The target is an RNA-directed DNA polymerase, or possibly one domain of it, and the binder is a 66-residue miniprotein.

Target sequence: MRFLGMVGFYRRYCPNLAEVAAPLTRLTSRKVSFNWTPECQRSFEQLKQFLSSDPVLAAPDFQKPFILHTDASDLATGAVLLQDDQGVLHPVAYHSTKLAKHQLAYSTIEKELLGIINAIKKFECYLYGGAHPIQIFTDHNPLTFLEKNKYSNQRLLRWSLSLQPYHLQVKHIKGRDNVVADALSRP

Starting binder: PSIERFDTEREMMRELGRLARRYGVTRVRMLREGRVEVIIMRNDSGVYLLGIRSPRDEYAIIEIEE

The two are predicted to dock like this:
């Protein structure tokens, strides 16, 4: 069974997000004076409806540690961000992305590293500046490989530098414990 | 409401995380269509944060108190 059918429970699309958010995205330019118009207010009211509960995703607690499960396939990377509540891990966010054409030729360990890099970038608003180490669970030991090889090419060096602000604790897990991230990495 | 604009997505995301911790954010949704991304956050006291990526790759946080 492909996990992408299960991911449908967790992923919400905003139909016409660009149209709904247009009054707000016009304000992002430094050339535009900030003016909160009735159109901005209506856009905000519509966007608030997306905060209605997603019954599958837990509310984040920014005072608690974050746990990150990542995986990669030949075609995609996947990640789930979790927190422990009374001994039970609850997802707070999901992410997957297809590999770009040039990334399809990466080695298995490089794709696993990319999975971590993509997750950190996507979840940076959760992860940056937290008081706790981030526990990263993956199928392989990709950060050991990264540290051993980061001076061997510019891509690995850039990846190492992008991880530098974070206190990471990487653990290898069995596939059973990484099922959600593994499924998100498969298109 | 107020706005803060950023040169990069990374700067916006980091400031968004800092504000989320400061305000005690308890609800987050990450929305995307094409090049447009909106991250909407709320705490239990009616503070909202909107992290926005425009179609032109411009970045801002809008803070709204209700």
């Amino acid at each position: 069974m492909r996990f992408l059918g299960m991911v449908g429970f967790y992923r919400r699309y905003c139909p016409n997000l660009a149209e709904v958010a247009a009054p707000l995205t016009r304000l992002t330019s430094r050339k535009v004076s900030f003016n909160w118009t009735p159109e901005c207010q209506r856009s905000f009211e519509q966007l608030k409806q997306f905060l209605s509960s997603d019954p599958v995703l837990a509310a984040p607690d920014f005072q608690k540690p974050f746990i990150l499960h990542t995986d990669a396939s030949d075609l995609a990377t996947g990640a789930v961000l979790l927190q422990d509540d009374q001994g039970v891990l609850h997802p707070v966010a999901y992410h997957s992305t297809k590999l770009a054409k040039h990334q399809l030729a990466y080695s298995t360990i490089e794709k696993e590293l990319l999975g971590i890099i993509n997750a950190i970038k996507k979840f940076e608003c959760y992860l940056y500046g937290g008081a706790h180490p981030i526990q990263i669970f993956t199928d392989h030991n990709p950060l050991t490989f990264l540290e051993k090889n980061k001076y061997s090419n510019q891509r690995l060096l850039r990846w190492s530098l992008s991880l530098q602000p974070y206190h990471l604790q990487v653990k290898h897990i069995k596939g059973r414990d990484n099922v959600v991230a593994d499924a998100l990495s498969r298109p | 409401p107020s706005i803060e604009r950023f040169d990069t997505e990374r700067e916006m995301m980091r400031e968004l995380g800092r504000l989320a911790r400061r305000y005690g954010v308890t609800r987050v949704r990450m929305l995307r269509e094409g090049r447009v991304e909106v991250i909407i956050m709320r705490n239990d006291s009616g503070v909202y944060l909107l992290g926005i990526r425009s179609p032109r790759d411009e970045y801002a946080i809008i803070e709204i108190e209700e």

The site is largely helices and loops. It includes a hydrophobic stretch around target L24, W36 and F44, a loop carrying R30, and a patch around F62 and E124 to Y128. All structures and binding effects here come from computation, not measurement. Each mutant is compared with the parent, the best design so far, and mutation positions refer to the binder.

## Mutant 1

A to D at position 20 and R to L at 29: tighter, looser or the same?

Prediction: About the same. Position 29 still touches target F50 and L51 but loses its hydrogen bond to F50's backbone, while position 20 leaves target F62. The binder shifts, trading contacts, and the parent stays.

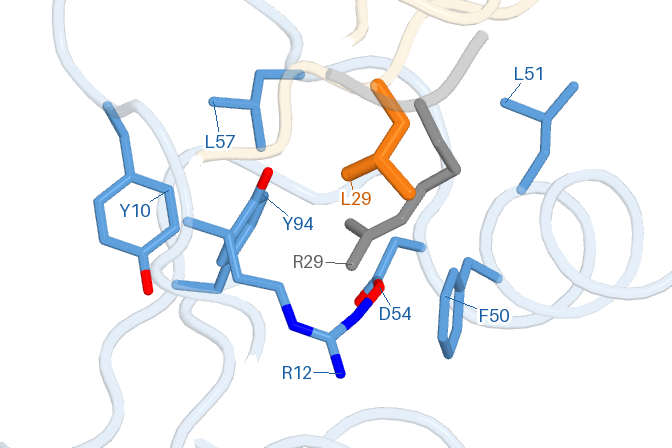
R to L at 29 near target F50, L51 and D54, with the old side chain gray, the new one orange and target residues blue. In every panel, a dashed line is a polar contact in that particular model; the text goes by what most predictions agree on, which may be fewer bonds.

## Mutant 2

Are D to E at position 7, M to P at 30, R to N at 35 and I to V at 40 a gain or a loss?

Prediction: Seemingly a wash, so the parent stays. Binder E7 preserves the salt bridge to target R30, and position 35 remains uninvolved. The smaller residues at 30 and 40 shed some packing without apparent net cost.

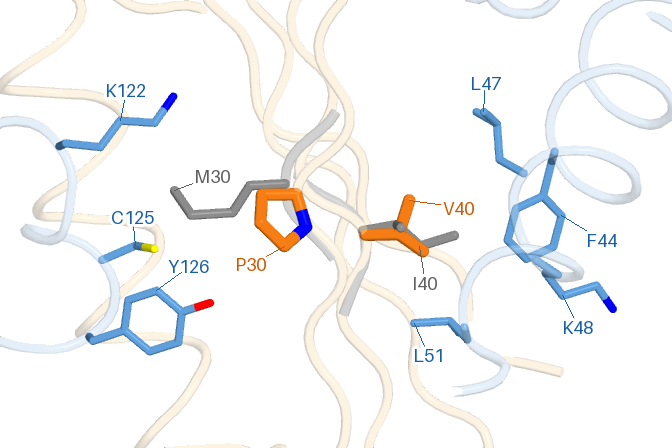
I to V at 40 and M to P at 30, with target L47, L51, K122 and Y126.

## Mutant 3

Do I to A at position 3, R to Y at 5, T to F at 26 and I to D at 40 help or hurt?

Prediction: They hurt badly. Tyrosine keeps only part of binder R5's hydrogen bonding to the target backbone, and alanine no longer reaches target L27. Aspartate puts a charge against greasy target L51. Any of these could outweigh binder F26's packing on target A59.

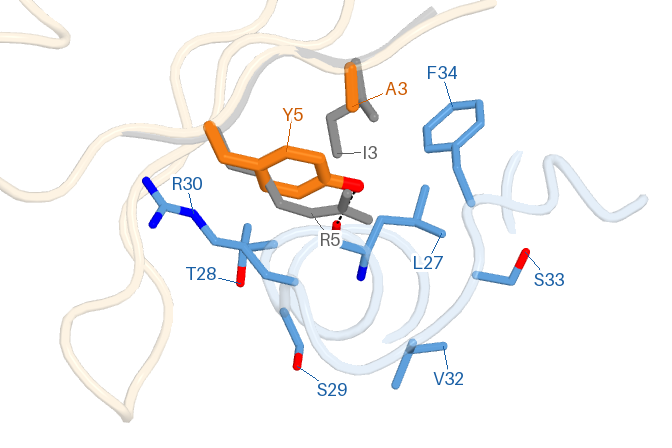
R to Y at 5 and I to A at 3, with target L27, R30 and F34.

## Mutant 4

With E to R at positions 9 and 65, is this the better binder?

Prediction: Yes, better, and it becomes the parent. Neither glutamate had a steady contact, but binder R9 now hydrogen-bonds to the backbone of target K121. That bond is a plausible cause, although binder R65, touching nothing consistently, could contribute through overall charge.

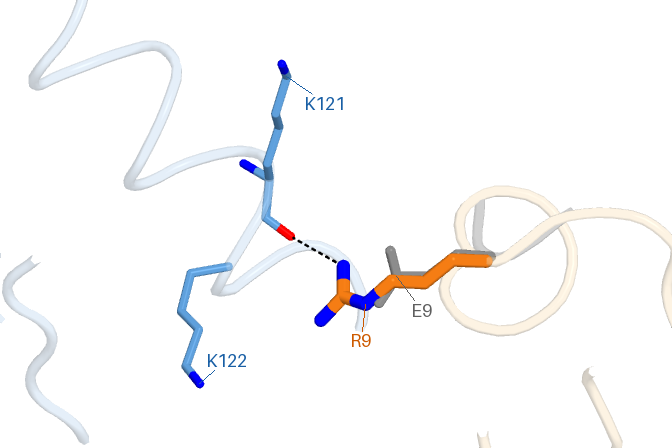
E to R at 9, with target K121 and K122.

## Mutant 5

R to P at position 9, M to L at 13, G to A at 17 and M to F at 30: tighter, looser or the same?

Prediction: Much looser. Proline forfeits the bond to target K121 and may strain the binder's helix, while leucine loses target C125. Binder A17 and F30 both pack on that cysteine, apparently without compensating.

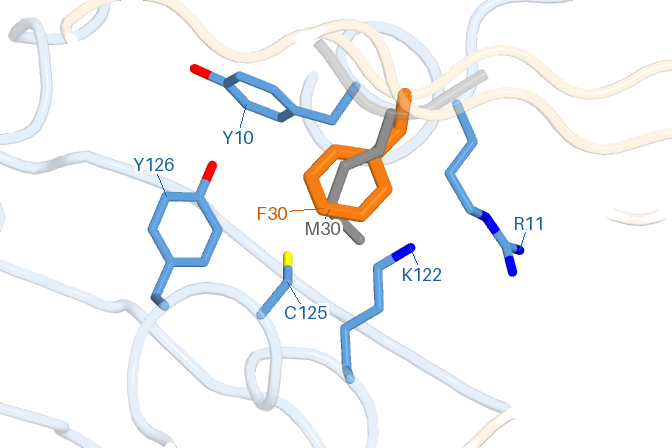
M to F at 30, with target K122, C125 and Y126.

## Mutant 6

Are R to Q at position 5 and R to L at 21 a gain or a loss?

Prediction: Seemingly a large loss. Both arginines hydrogen-bonded to the target's backbone, one at L27, S29 and V32, the other at Y126 and Y128. Glutamine merely rests against target R30 and leucine makes no lasting contact, so two likely anchors go at once.

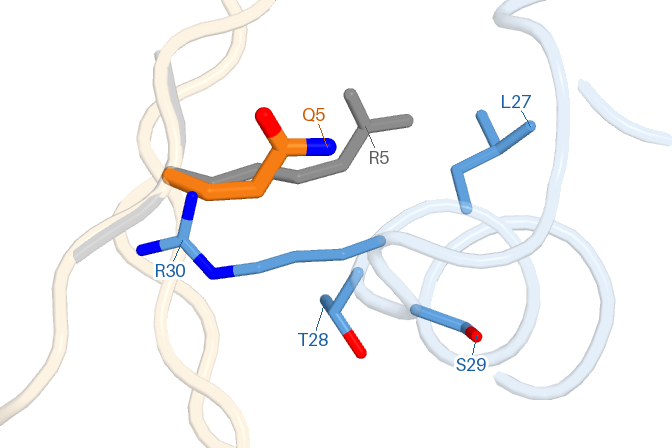
R to Q at 5 near target L27 to R30, with the old binder overlaid on the new pose.

## Mutant 7

Do V to A at position 28, M to R at 30, I to V at 40 and I to V at 62 help or hurt?

Prediction: They hurt. Binder A28 loses target P60 and F62, binder V62 loses target L24, and the new arginine sits near positively charged target K122. The valine at 40 was tolerated in mutant 2, making it a weaker suspect.

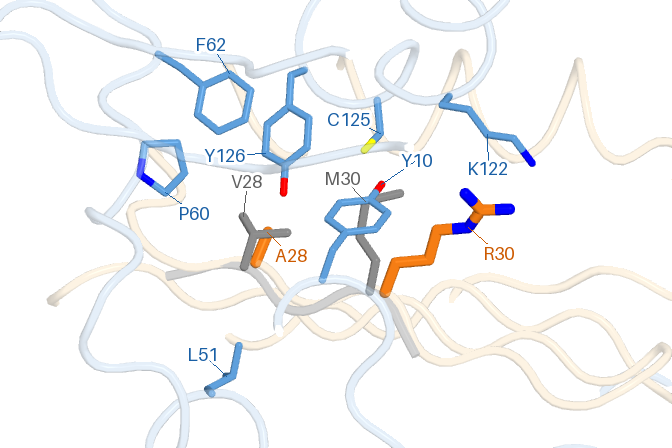
V to A at 28 and M to R at 30, with target P60, F62, K122 and Y126.

## Mutant 8

With R to E at position 56 and I to E at 62, is this the better binder?

Prediction: No, worse. Position 56 loses its hydrogen bond to target T25's backbone. Isoleucine nestled against target L24 and W36, whereas glutamate only grazes them, probably because a charge suits that oily surface poorly.

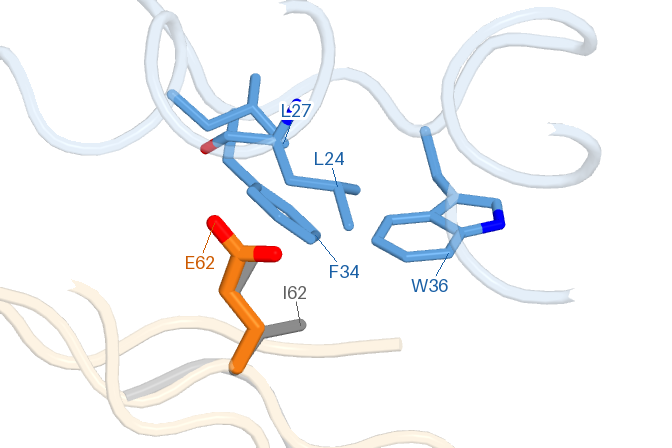
I to E at 62, with target L24, L27 and W36.

## Mutant 9

V to I at position 38, I to L at 52, S to D at 54 and A to F at 60: tighter, looser or the same?

Prediction: Looser. Position 38 keeps its partners, binder D54 hydrogen-bonds to target T28, and binder F60 reaches target L24. But leucine at 52 loses target T25 and T28, suggesting that shape matters even between isomers.

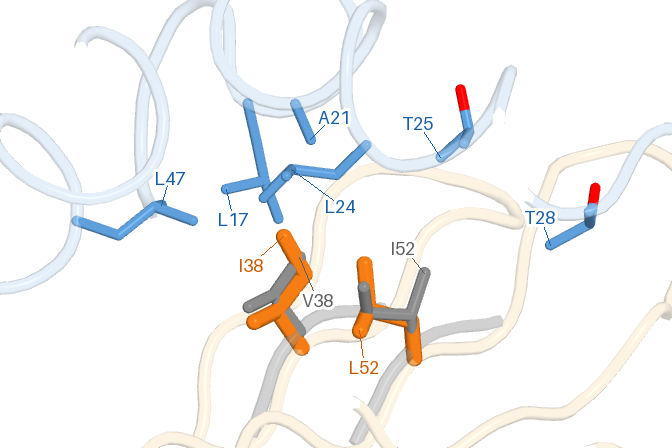
V to I at 38 and I to L at 52, with target L17, L24, T25 and T28.

## Mutant 10

Are I to L at position 3 and S to N at 54 a gain or a loss?

Prediction: Seemingly neither, and the parent stays. Leucine covers target L27 and F34 as isoleucine did. Asparagine adds a hydrogen bond to target T28, perhaps offset by rearranged contacts around binder R5.

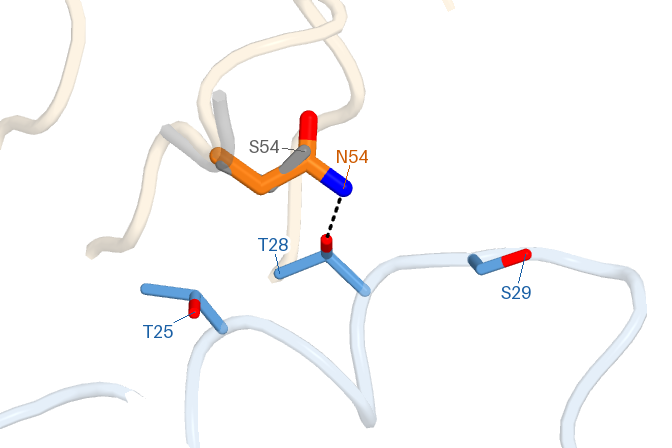
S to N at 54, with target T25, T28 and S29.

## Mutant 11

Do S to T at position 2, G to Q at 17, M to P at 30 and N to S at 43 help or hurt?

Prediction: They help, and all four pass into the new parent. Glycine hardly met the target, but glutamine lies against target F62 and Y128 to G130, hydrogen-bonding to the backbones of Y126 and Y128. It is the likeliest contributor, though not tested alone. Binder P30 settles on target C125, positions 2 and 43 stay peripheral, and binder R9 takes over from R14 in pairing with target E124.

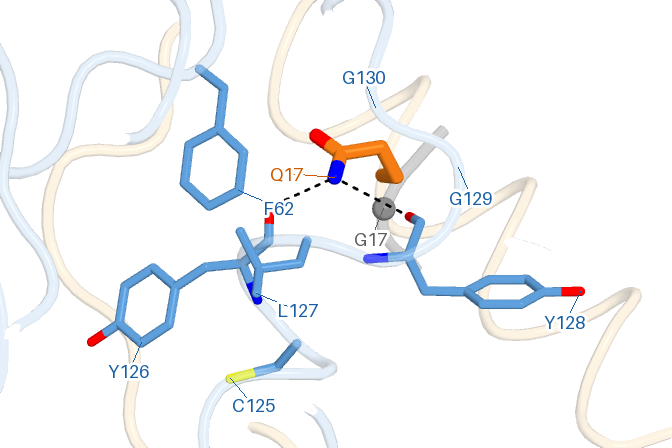
G to Q at 17, with target F62 and Y126 to G130.

## Mutant 12

With F to M at position 6 and R to I at 9, is this the better binder?

Prediction: No, far worse. Position 6 only brushes target R30 either way. Isoleucine cannot form the salt bridge to target E124, which may explain why the binder shifts and its M13 leaves target E124 and Y128.

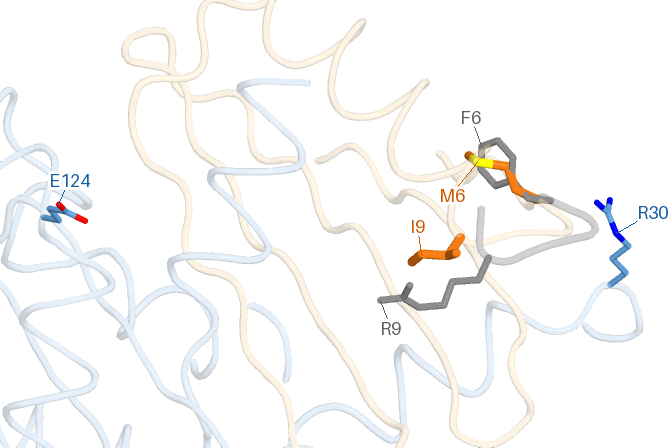
F to M at 6 and R to I at 9, with target R30 and E124.

## Mutant 13

R to Q at position 10, A to I at 20, I to L at 52 and A to L at 60: tighter, looser or the same?

Prediction: Much looser. Binder Q10 hydrogen-bonds to target Y128, and position 20 stays on target F62. As in mutant 9, leucine at 52 loses target T25 and T28 while a larger residue at 60 gains a contact, here target L27. Either change may disturb the fit.

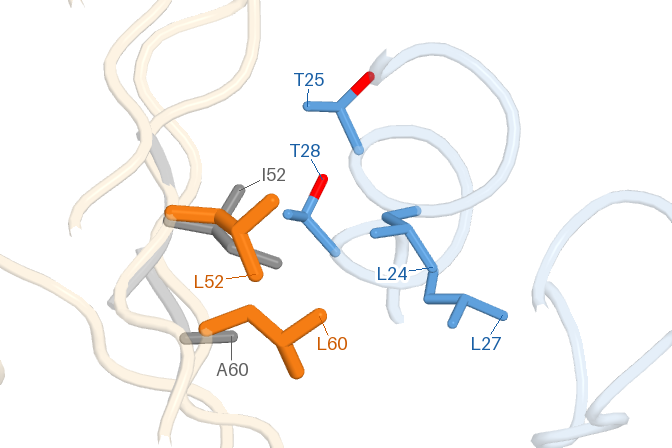
I to L at 52 and A to L at 60, with target L24, T25, L27 and T28.

## Mutant 14

Are A to I at position 20 and T to F at 26 a gain or a loss?

Prediction: Seemingly a large loss. Phenylalanine gives up threonine's contact with target A59. Isoleucine still touches target F62, but binder Q17 no longer does, so the added bulk may displace a useful neighbor.

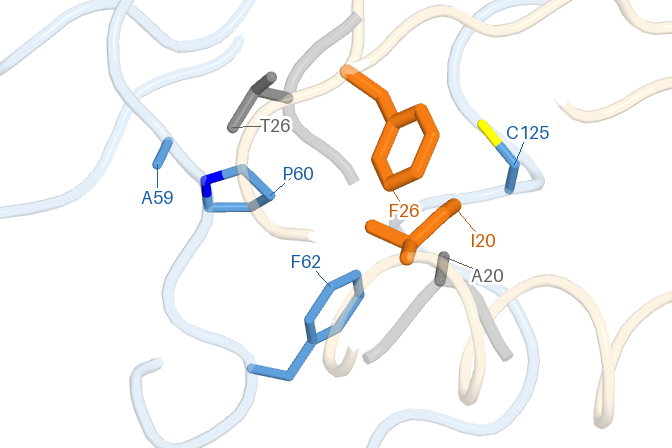
A to I at 20 and T to F at 26, with target A59, P60 and F62.

## Mutant 15

Do R to F at position 10 and R to L at 14 help or hurt?

Prediction: They hurt. Both arginines lay against target Y128, and binder R14 also hydrogen-bonded to it. Neither replacement holds a contact, suggesting that hydrophobicity cannot substitute for arginine's reach and polar tip.

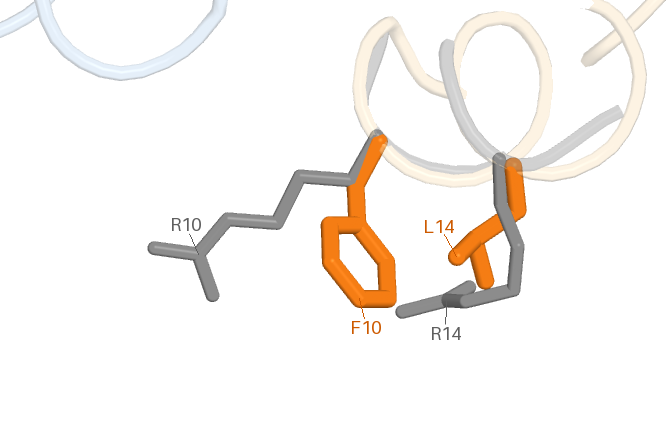
R to F at 10 and R to L at 14, with the old binder overlaid on the new pose and no target residue close enough to draw.

## Mutant 16

With R to T at position 27, I to W at 39, S to N at 54 and E to S at 58, is this the better binder?

Prediction: No, far worse. Binder T27 packs on target L51, tryptophan stays on target C125, and both polar replacements hydrogen-bond to target T28. These contacts do not explain the drop, though binder Q17 does slip off target G129 and G130.

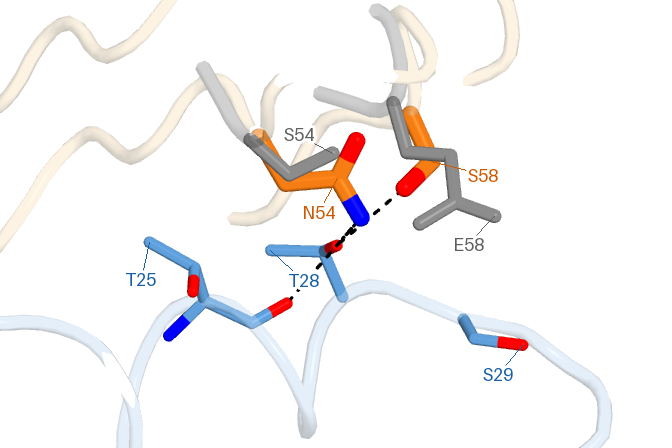
E to S at 58 and S to N at 54, with target T25, T28 and S29.

## Mutant 17

R to K at position 9 and Q to L at 17: tighter, looser or the same?

Prediction: Much looser. Lysine retains the salt bridge to target E124. Leucine keeps most of glutamine's packing but cannot hydrogen-bond to the target backbone at Y126 and Y128, making it the stronger suspect.

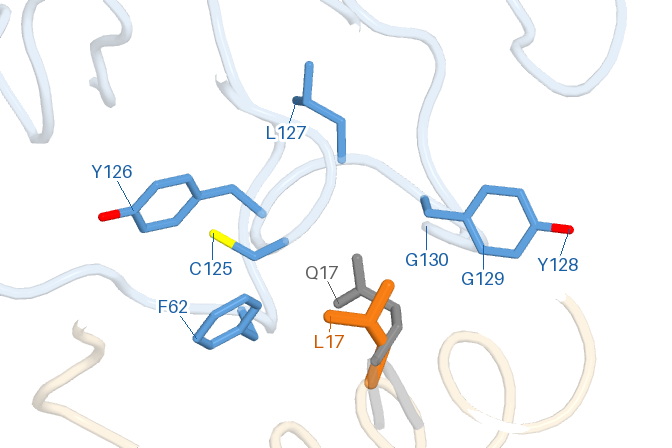
Q to L at 17, with target F62, Y126 and Y128.

## Mutant 18

Are F to Y at position 6, M to V at 13, R to K at 29 and L to Q at 31 a gain or a loss?

Prediction: Seemingly a large loss. Valine abandons methionine's packing on target E124, C125 and Y128, and glutamine leaves target F50. New polar links, from binder K29 to target D54 and binder Q31 to target C14, apparently cannot compensate. Position 6 remains marginal.

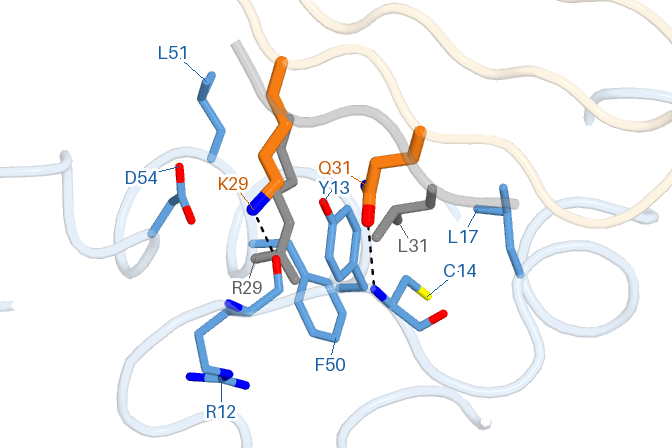
R to K at 29 and L to Q at 31, with target C14, L17, F50 and D54.

## What this target wants

Mutant 11, which inherits mutant 4's arginines, is the best design. It is predicted to bind far better than the start, with a confidently modelled interface.

Final binder: PTIERFDTRREMMRELQRLARRYGVTRVRPLREGRVEVIIMRSDSGVYLLGIRSPRDEYAIIEIRE

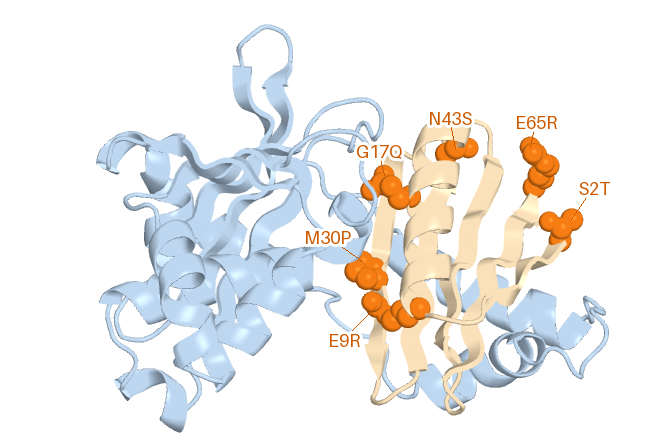
The final complex, with the target pale blue, the binder pale orange and side chains that differ from the start as orange spheres.

The predictions favor long polar side chains that reach the target's backbone: binder R5 at target L27 to V32, and binder Q17 and R21 around target Y126 to G129. They also favor a positive charge at binder position 9 for target E124, with binder R10, M13 and R14 gathered around target Y128.

On the binder's strands, they favor fitted hydrophobic residues: V28 against target F62 and Y126, L31 against target L17 and F50, I52 against target L24, T25 and T28, and I62 against target L24 and W36. Conservative swaps at binder positions 3, 7, 40 and 54 appear tolerable.

The mutations came in groups, so individual blame is uncertain. Still, the predictions argue against acids on hydrophobic patches, hydrophobic replacements for the polar anchors, and extra bulk at binder positions 20, 26 and 60.